# Mutating a minibinder against a Spirochaetota protein-tyrosine-phosphatase

The target is a protein-tyrosine-phosphatase from Spirochaetota.

Target sequence: MYNVMFICTGNICRSPLAHAVMEQLVKEQGLEKSVSVDSSGTDAWHSGEMTDSRMRTTAARHGVKVHHRAQRLSAADFAKFNLLLVMDSQNYRNAVSLAKTPQERDKVKMFREFDPQGTGDVPDPWYGDMTDFETVWTMVDRTCRALLDEIKTRI

Starting sequence of the 94-residue minibinder: MSLEEELNEYEKRFIEIHKIIEKYREYMERKDLKELKILMQDINALLHAGEQALKEGDDEGLKKFLEKLKKVLKKAQEFLSKVVVRVKKKYGLN

Co-folded model of the target and the binder:
């Protein structure tokens, strides 16, 4: 089983979307017994909250159902997951601060390292409007498709 | 109040500010939301830096982060208060 975790700040917008998109792609390609997906946030205070309704609406317009409740990234996740994908540089710094070994630290990568159109941050849409949510959708969908192709070479 | 207690208090204030933004954000202008985003990102970064300093036993670093947190939290609270007053008046909200 190849285990992938997506990480943003609150686990209510960017990482739940990536989680849902990847999960759907895994199912569509018949990879459920080979690839497992989860998501978390670097902050705890949204824990238990449903994914932001604007993000759920945006995903639904593209045929993706998001039904994840926020959870905080824990030290145990570094043992459980093969790949920990952070949405921005602040998420990267906060995630690596929990890593206890160089091997654990090496599991943390910027999500957009897998983006065929270029690396960088996935912007936080929370303070924005529906255009910002669509921008995040486009980046996440594109990157998840390329990421799954890469993961398939590792399983 | 200990350094750890002060850090925890600032985290509570950050969460309260975020909840107020969430309550009124659909009525806020884009320019105000952009400014709030910057302020909240700064506060969050300082909270994480303070948490790391606390874990490492770096009392001098923690004191410096707490000083910065106090200033940015005050700025964010004052700005948010002005925005909320304008929004409540414009849209007749409670």
């Amino acid at each position: 089983m190849y285990n992938v975790m997506f990480i943003c700040t609150g686990n209510i917008c960017r990482s739940p979307l990536a989680h849902a998109v990847m999960e759907q792609l895994v199912k569509e390609q018949g990879l459920e017994k080979s690839v497992s997906v989860d998501s978390s946030g670097t902050d705890a205070w949204h824990s238990g909250e449903m994914t932001d309704s604007r993000m759920r609406t945006t995903a639904a317009r593209h045929g993706v159902k998001v039904h994840h409740r926020a959870q905080r990234l824990s030290a145990a996740d570094f043992a459980k997951f093969n790949l920990l994908l952070v949405m921005d540089s602040q998420n990267y710094r906060n995630a690596v601060s929990l890593a206890k070994t160089p091997q654990e630290r090496d599991k943390v990568k910027m999500f957009r390292e897998f983006d065929p159109q270029g690396t960088g941050d996935v912007p936080d849409p929370w303070y924005g409007d529906m255009t910002d949510f669509e921008t995040v959708w486009t980046m996440v969908d594109r990157t998840c498709r390329a990421l799954l192709d890469e993961i398939k070479t590792r399983i | 109040m200990s350094l750890e207690e002060e850090l925890n208090e600032y985290e509570k204030r950050f969460i309260e500010i975020h909840k107020i933004i969430e309550k009124y954000r659909e009525y806020m202008e884009r320019k105000d939301l952009k400014e709030l985003k910057i302020l909240m990102q700064d506060i969050n970064a300082l909270l994480h830096a303070g948490e790391q300093a606390l874990k490492e036993g770096d009392d001098e670093g923690l004191k410096k982060f707490l000083e910065k947190l106090k200033k940015v939290l005050k700025k964010a609270q004052e700005f948010l208060s002005k925005v909320v007053v304008r929004v409540k008046k414009k849209y007749g909200l409670n």

All structures and binding outcomes described here were predicted by computation, and none was measured.

## Helix 2 opposite the target's Tyr127 and Gln90

The first variant carried Leu33Phe in helix 2 of the binder, and the predicted effect was strongly negative. Leu33 had made only glancing contact with the target's Tyr127, yet with phenylalanine in its place no reliable model of the complex emerged. So light a contact did not account for so large a loss. The rigid ring may have needed more room than was available, either against the target or within the binder. The starting design remained the parent sequence, meaning the best design so far, from which each variant was made and against which it was judged.

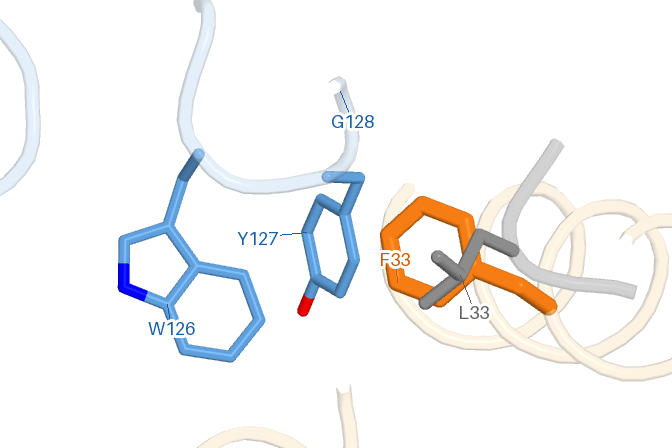
Leu33Phe near the target's Trp126, Tyr127 and Gly128, with the old side chain in gray, the new one in orange and target residues in blue. These views use one predicted model apiece and draw its polar contacts as dashes; the text counts only contacts that most of the models share.

Lys37Glu, a turn farther along the helix, came out far behind in the prediction. The lysine had lain against the target's Tyr127 and donated a hydrogen bond to the backbone of its Asp124. The glutamate variant could not be placed on the target with confidence. A carboxylate cannot donate that bond, and it would bring negative charge close to an aspartate, so repulsion was a plausible cause. Lys37 stayed in place.

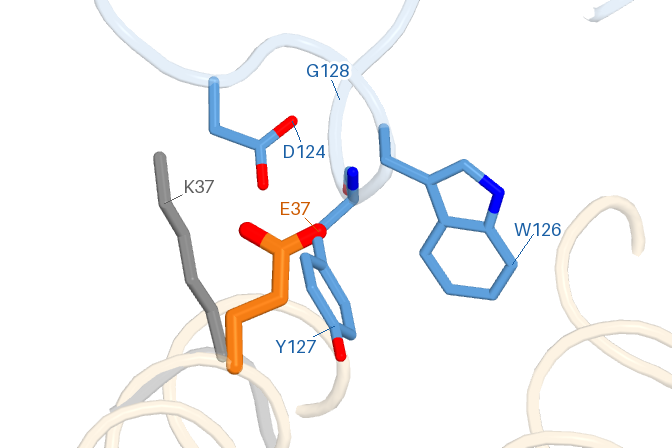
Lys37Glu laid onto the earlier design's pose, with the target's Asp124, Trp126, Tyr127 and Gly128.

Asn44Ser, also in helix 2, was computed to be favorable. The asparagine had formed hydrogen bonds with the target's Asp43 and Gln90, and the shorter serine kept only the bond to Gln90. Elsewhere, the binder's Arg25 gained a hydrogen bond to the backbone of the target's Trp126 and stopped resting against its Arg54. A small hydroxyl side chain may have let the helix settle more comfortably while still satisfying a polar partner. This variant became the parent sequence.

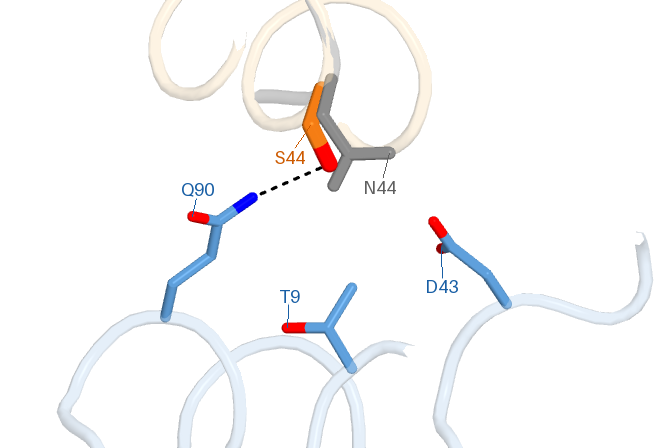
Asn44Ser with the target's Thr9, Asp43 and Gln90.

For Met40Glu, the predicted effect was negative and large. The binder's Met40, between positions 37 and 44 on the same face of helix 2, had lain against the ring of the target's Tyr127. With glutamate there, the prediction gave no dependable binding arrangement. Methionine is flexible and nonpolar, well suited to covering an aromatic surface, whereas glutamate is costly to withdraw from water. The mutation probably put a charge where hydrophobic contact was needed, and it was discarded.

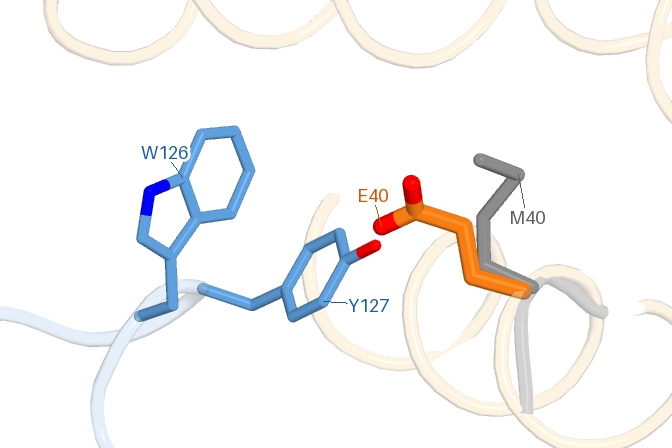
Met40Glu superimposed on the earlier design's pose, beside the target's Trp126 and Tyr127.

## Helix 1 and the target's tryptophans

Phe14Met, in helix 1 of the binder, came out behind the parent sequence in the prediction. Both side chains contacted the target's Trp45. The variant also gained hydrogen bonds from the backbone of binder Gln41 to target Gln90 and from binder Ser44 to target Asp43, but these did not compensate. A flat, rigid phenyl ring probably matched the tryptophan better than a flexible chain could. Phe14 was retained.

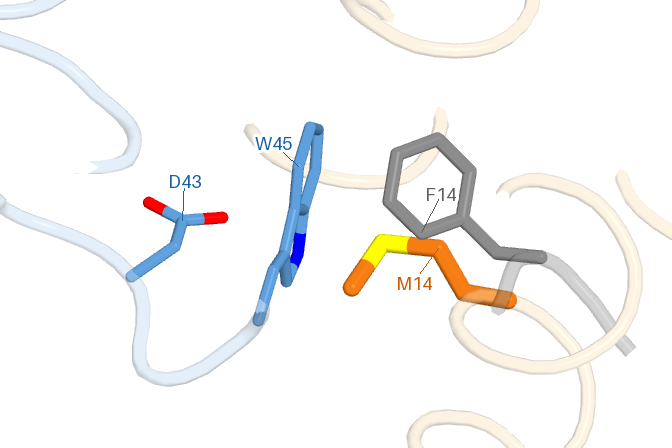
Phe14Met with the target's Asp43 and Trp45.

The next variant, His18Val, was computed to be highly unfavorable. The binder's His18 had touched both Trp45 and Trp126 of the target, linking aromatic residues that lie far apart in sequence. Valine left the complex without a convincing pose. Its short, branched side chain probably could not span the same gap, and it is also less suited to a helix. The parent sequence kept its histidine.

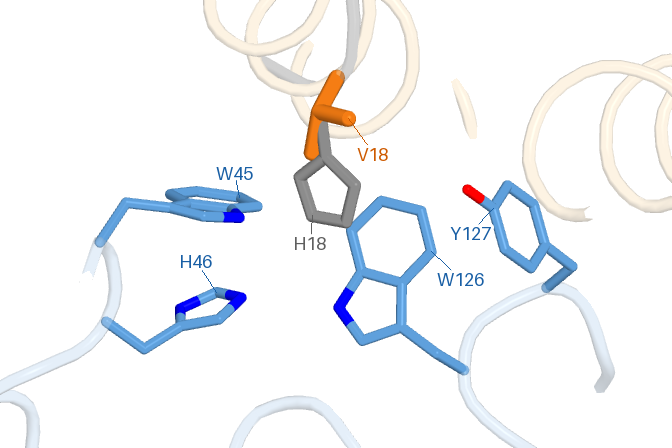
His18Val laid onto the earlier design's pose, with the target's Trp45, His46, Trp126 and Tyr127.

## Helix 2 along Gln90 and the Asp124–Tyr127 loop

Gln41Arg, in helix 2, left the prediction essentially unchanged. The glutamine had only brushed the target's Gln90. The arginine formed a hydrogen bond to that residue, but through its own backbone, as Gln41 itself had done in the Phe14Met variant. The new charged group thus had no evident partner on the target, and the mutation was not adopted.

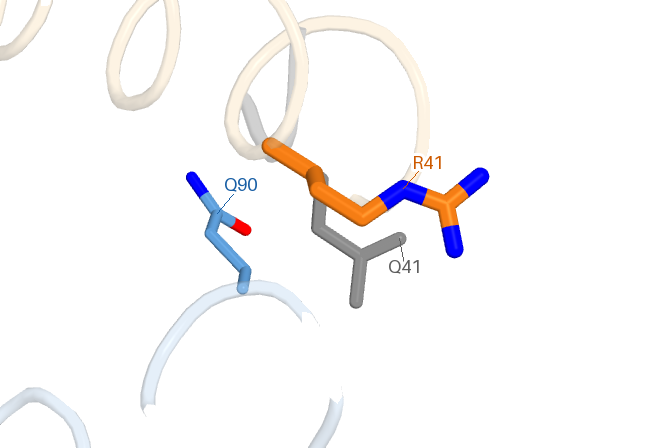
Gln41Arg beside the target's Gln90.

With Lys37Tyr, the binder came out far behind in the prediction. The tyrosine gave up the lysine's hydrogen bond to the backbone of target Asp124 and instead lay against Asp124, Trp126 and Tyr127. Although binder Ser44 gained a bond to target Asp43, neighboring contacts suffered: the binder's Ile21 and Met40 both lost touch with Tyr127, and its Glu22 with Trp126. The bulky ring appeared to make its own contacts at the expense of the surrounding fit, so the parent sequence was kept.

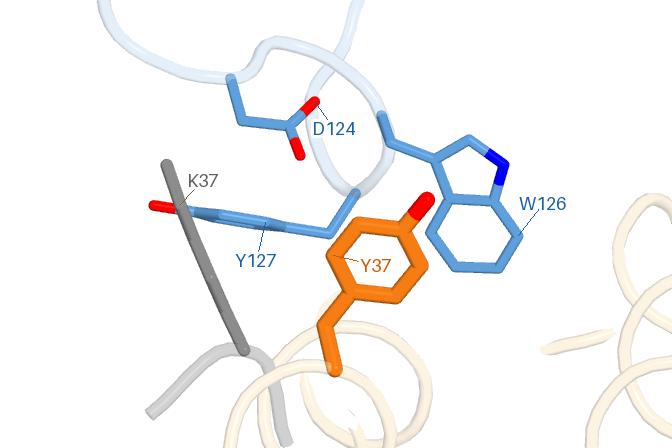
Lys37Tyr with the target's Asp124, Trp126 and Tyr127.

Leu33Ala had a strongly negative predicted effect. Alanine grazed the target's Tyr127 much as leucine had. The binder's Ser44 again bonded to target Asp43, while the salt bridge between binder Arg25 and target Asp52 disappeared. Since both a larger and a smaller residue had fared badly at position 33, leucine may have been the right size to support the binder's own packing and hold nearby side chains in position. Leu33 was left as it was.

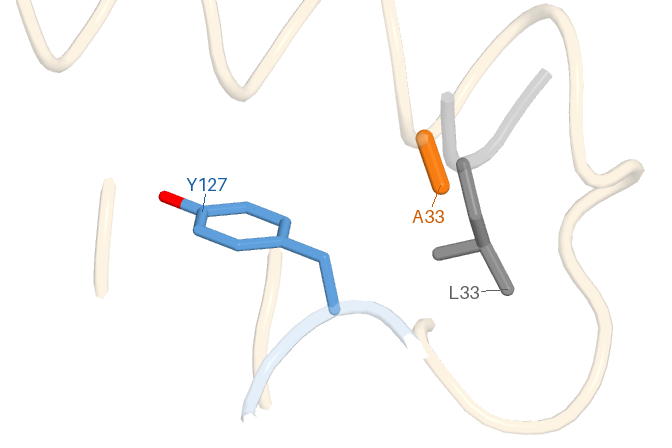
Leu33Ala next to the target's Tyr127.

Lys37Gln came out ahead in the prediction. Glutamine preserved the contact with the target's Tyr127 but lost the hydrogen bond to the Asp124 backbone, which was therefore dispensable. No new contact explained the gain. Taken with the glutamate and tyrosine variants, the result suggested that this position suited a slender side chain without negative charge, and a neutral amide may have been easier than lysine to shield partly from water. The variant, carrying both Ser44 and Gln37, became the parent sequence.

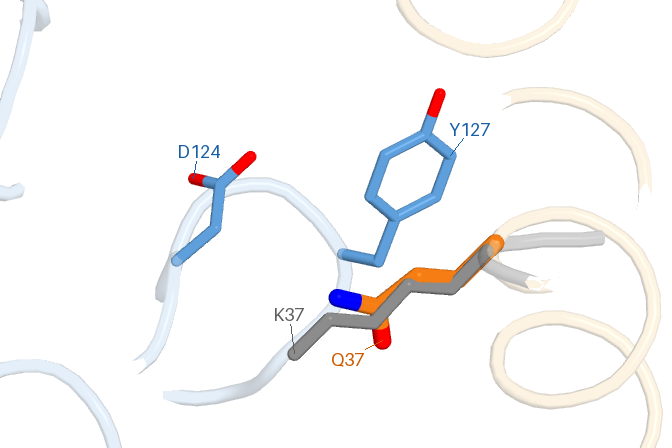
Lys37Gln with the target's Asp124 and Tyr127.

## The C-terminal stretch of helix 2

The mutation Leu47Val was computed to be unfavorable. Neither side chain made a persistent contact with the target, and the only change at the interface was the return of the hydrogen bond from binder Ser44 to target Asp43. The contacts therefore offered no explanation. Valine is smaller than leucine and a poorer helix former, so the cost may have arisen within the binder. Leu47 was kept.

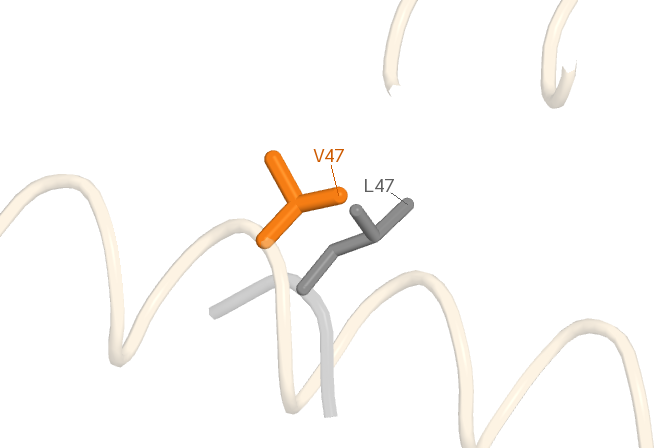
Leu47Val, with no target residue close enough to be drawn.

Gln52His made no appreciable difference to the prediction. The binder's glutamine and the histidine that replaced it both barely reached the target's Ser97. Exchanging polar side chains at the rim of the interface, probably with water all around, gave little to gain or lose. The parent sequence did not change.

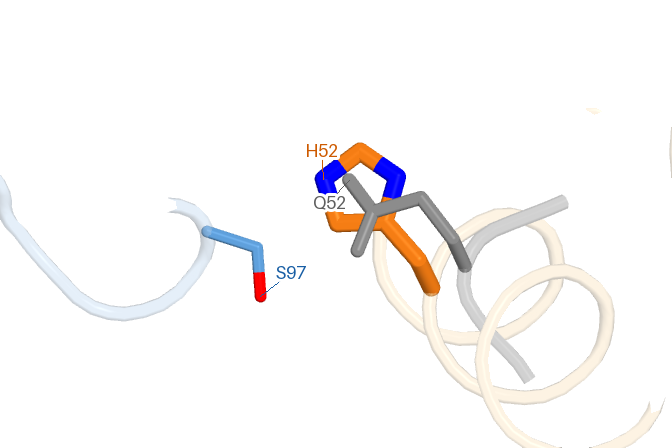
Gln52His near the target's Ser97.

For Lys55Arg, the predicted effect was neutral. The binder's lysine had no lasting contact with the target, whereas the arginine reached its Ser97 and formed a hydrogen bond. An exposed bond of this kind competes with water and restrains a flexible side chain, which may be why it brought no net benefit. The mutation was not carried forward.

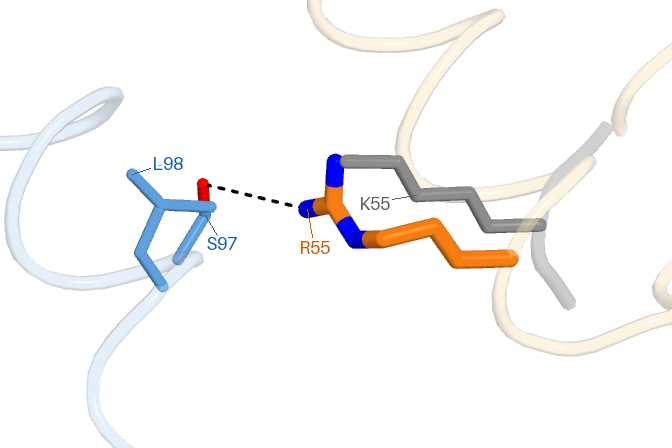
Lys55Arg with the target's Ser97 and Leu98.

## Helix 1 against the target's Trp45

Ile15Lys, in helix 1 of the binder, came out behind in the prediction. Like the isoleucine, the lysine lay against the target's Trp45. Its methylene chain could cover some of the ring, but a mobile side chain ending in a charge probably made a poorer partner than a compact hydrophobic one. Ile15 remained.

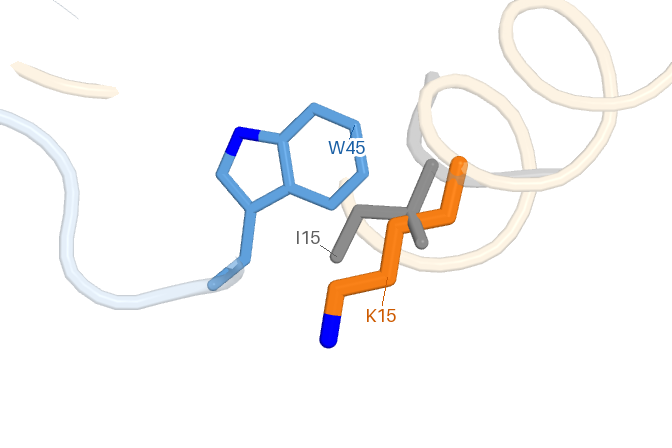
Ile15Lys beside the target's Trp45.

At the adjacent position, Phe14Ile was computed to be unfavorable. Isoleucine maintained the contact with the target's Trp45. In addition, binder His18 now touched and hydrogen-bonded to target His46, and binder Met40 reached Trp45. As with Phe14Met, the added contacts came with a poorer prediction. Both replacements were hydrophobic, which suggested that the size and aromatic shape of phenylalanine mattered. The mutation was set aside.

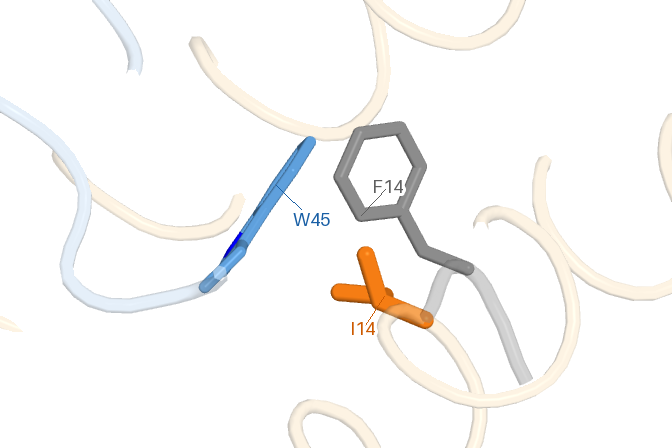
Phe14Ile beside the target's Trp45.

## The resulting design

The best design overall combined Asn44Ser and Lys37Gln. It came out far ahead of the starting design in the prediction, and its interface was modelled with confidence.

Final sequence: MSLEEELNEYEKRFIEIHKIIEKYREYMERKDLKELQILMQDISALLHAGEQALKEGDDEGLKKFLEKLKKVLKKAQEFLSKVVVRVKKKYGLN

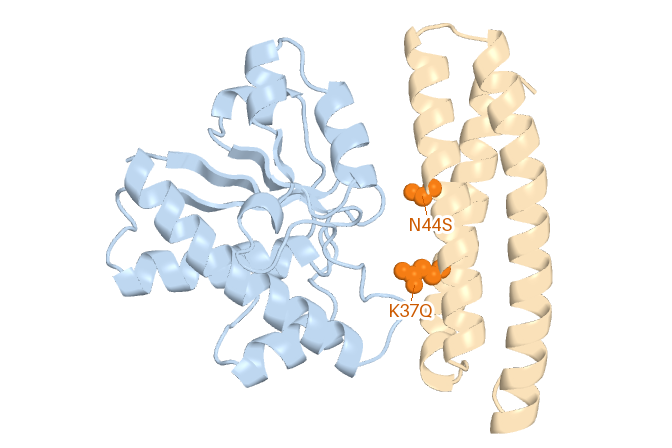
The whole final complex, with the target in pale blue, the binder in pale orange and the side chains that differ from the start as orange spheres.

## What this target wants from a binder

The predictions favored close coverage of the target's Trp45, Trp126 and Tyr127. Against Trp45, the binder did best with an aromatic ring at position 14 and a compact hydrophobic residue at 15, while His18 bridged Trp45 and Trp126. Tyr127 was best served by nonpolar Met40 and slender, neutral Gln37. The binder's Ile21 and Glu22 also covered this aromatic patch, although neither was mutated.

At binder position 44, a small serine bonded to the target's Gln90 was preferred to asparagine. Other polar contacts in the final model paired binder Arg25 with target Asp52, Arg30 with Asp129 and Asp132, His48 with Asp43, and Glu51 with Arg72. These binder residues were never varied, so their individual worth remained unknown. The conservative or polar exchanges tried at positions 41, 52 and 55 changed little.

The predictions argued against negative charge at binder positions 37 and 40, a bulky ring at 37, lysine at 15, and loss of the ring at 14 or 18. They also favored keeping Leu33 and Leu47, although these scarcely met the target, if at all. Extra contacts were a poor guide: both favorable mutations gave up a hydrogen bond at the mutated position, and the predictions appeared to reward a good fit around the target's aromatic residues more than additional bonds.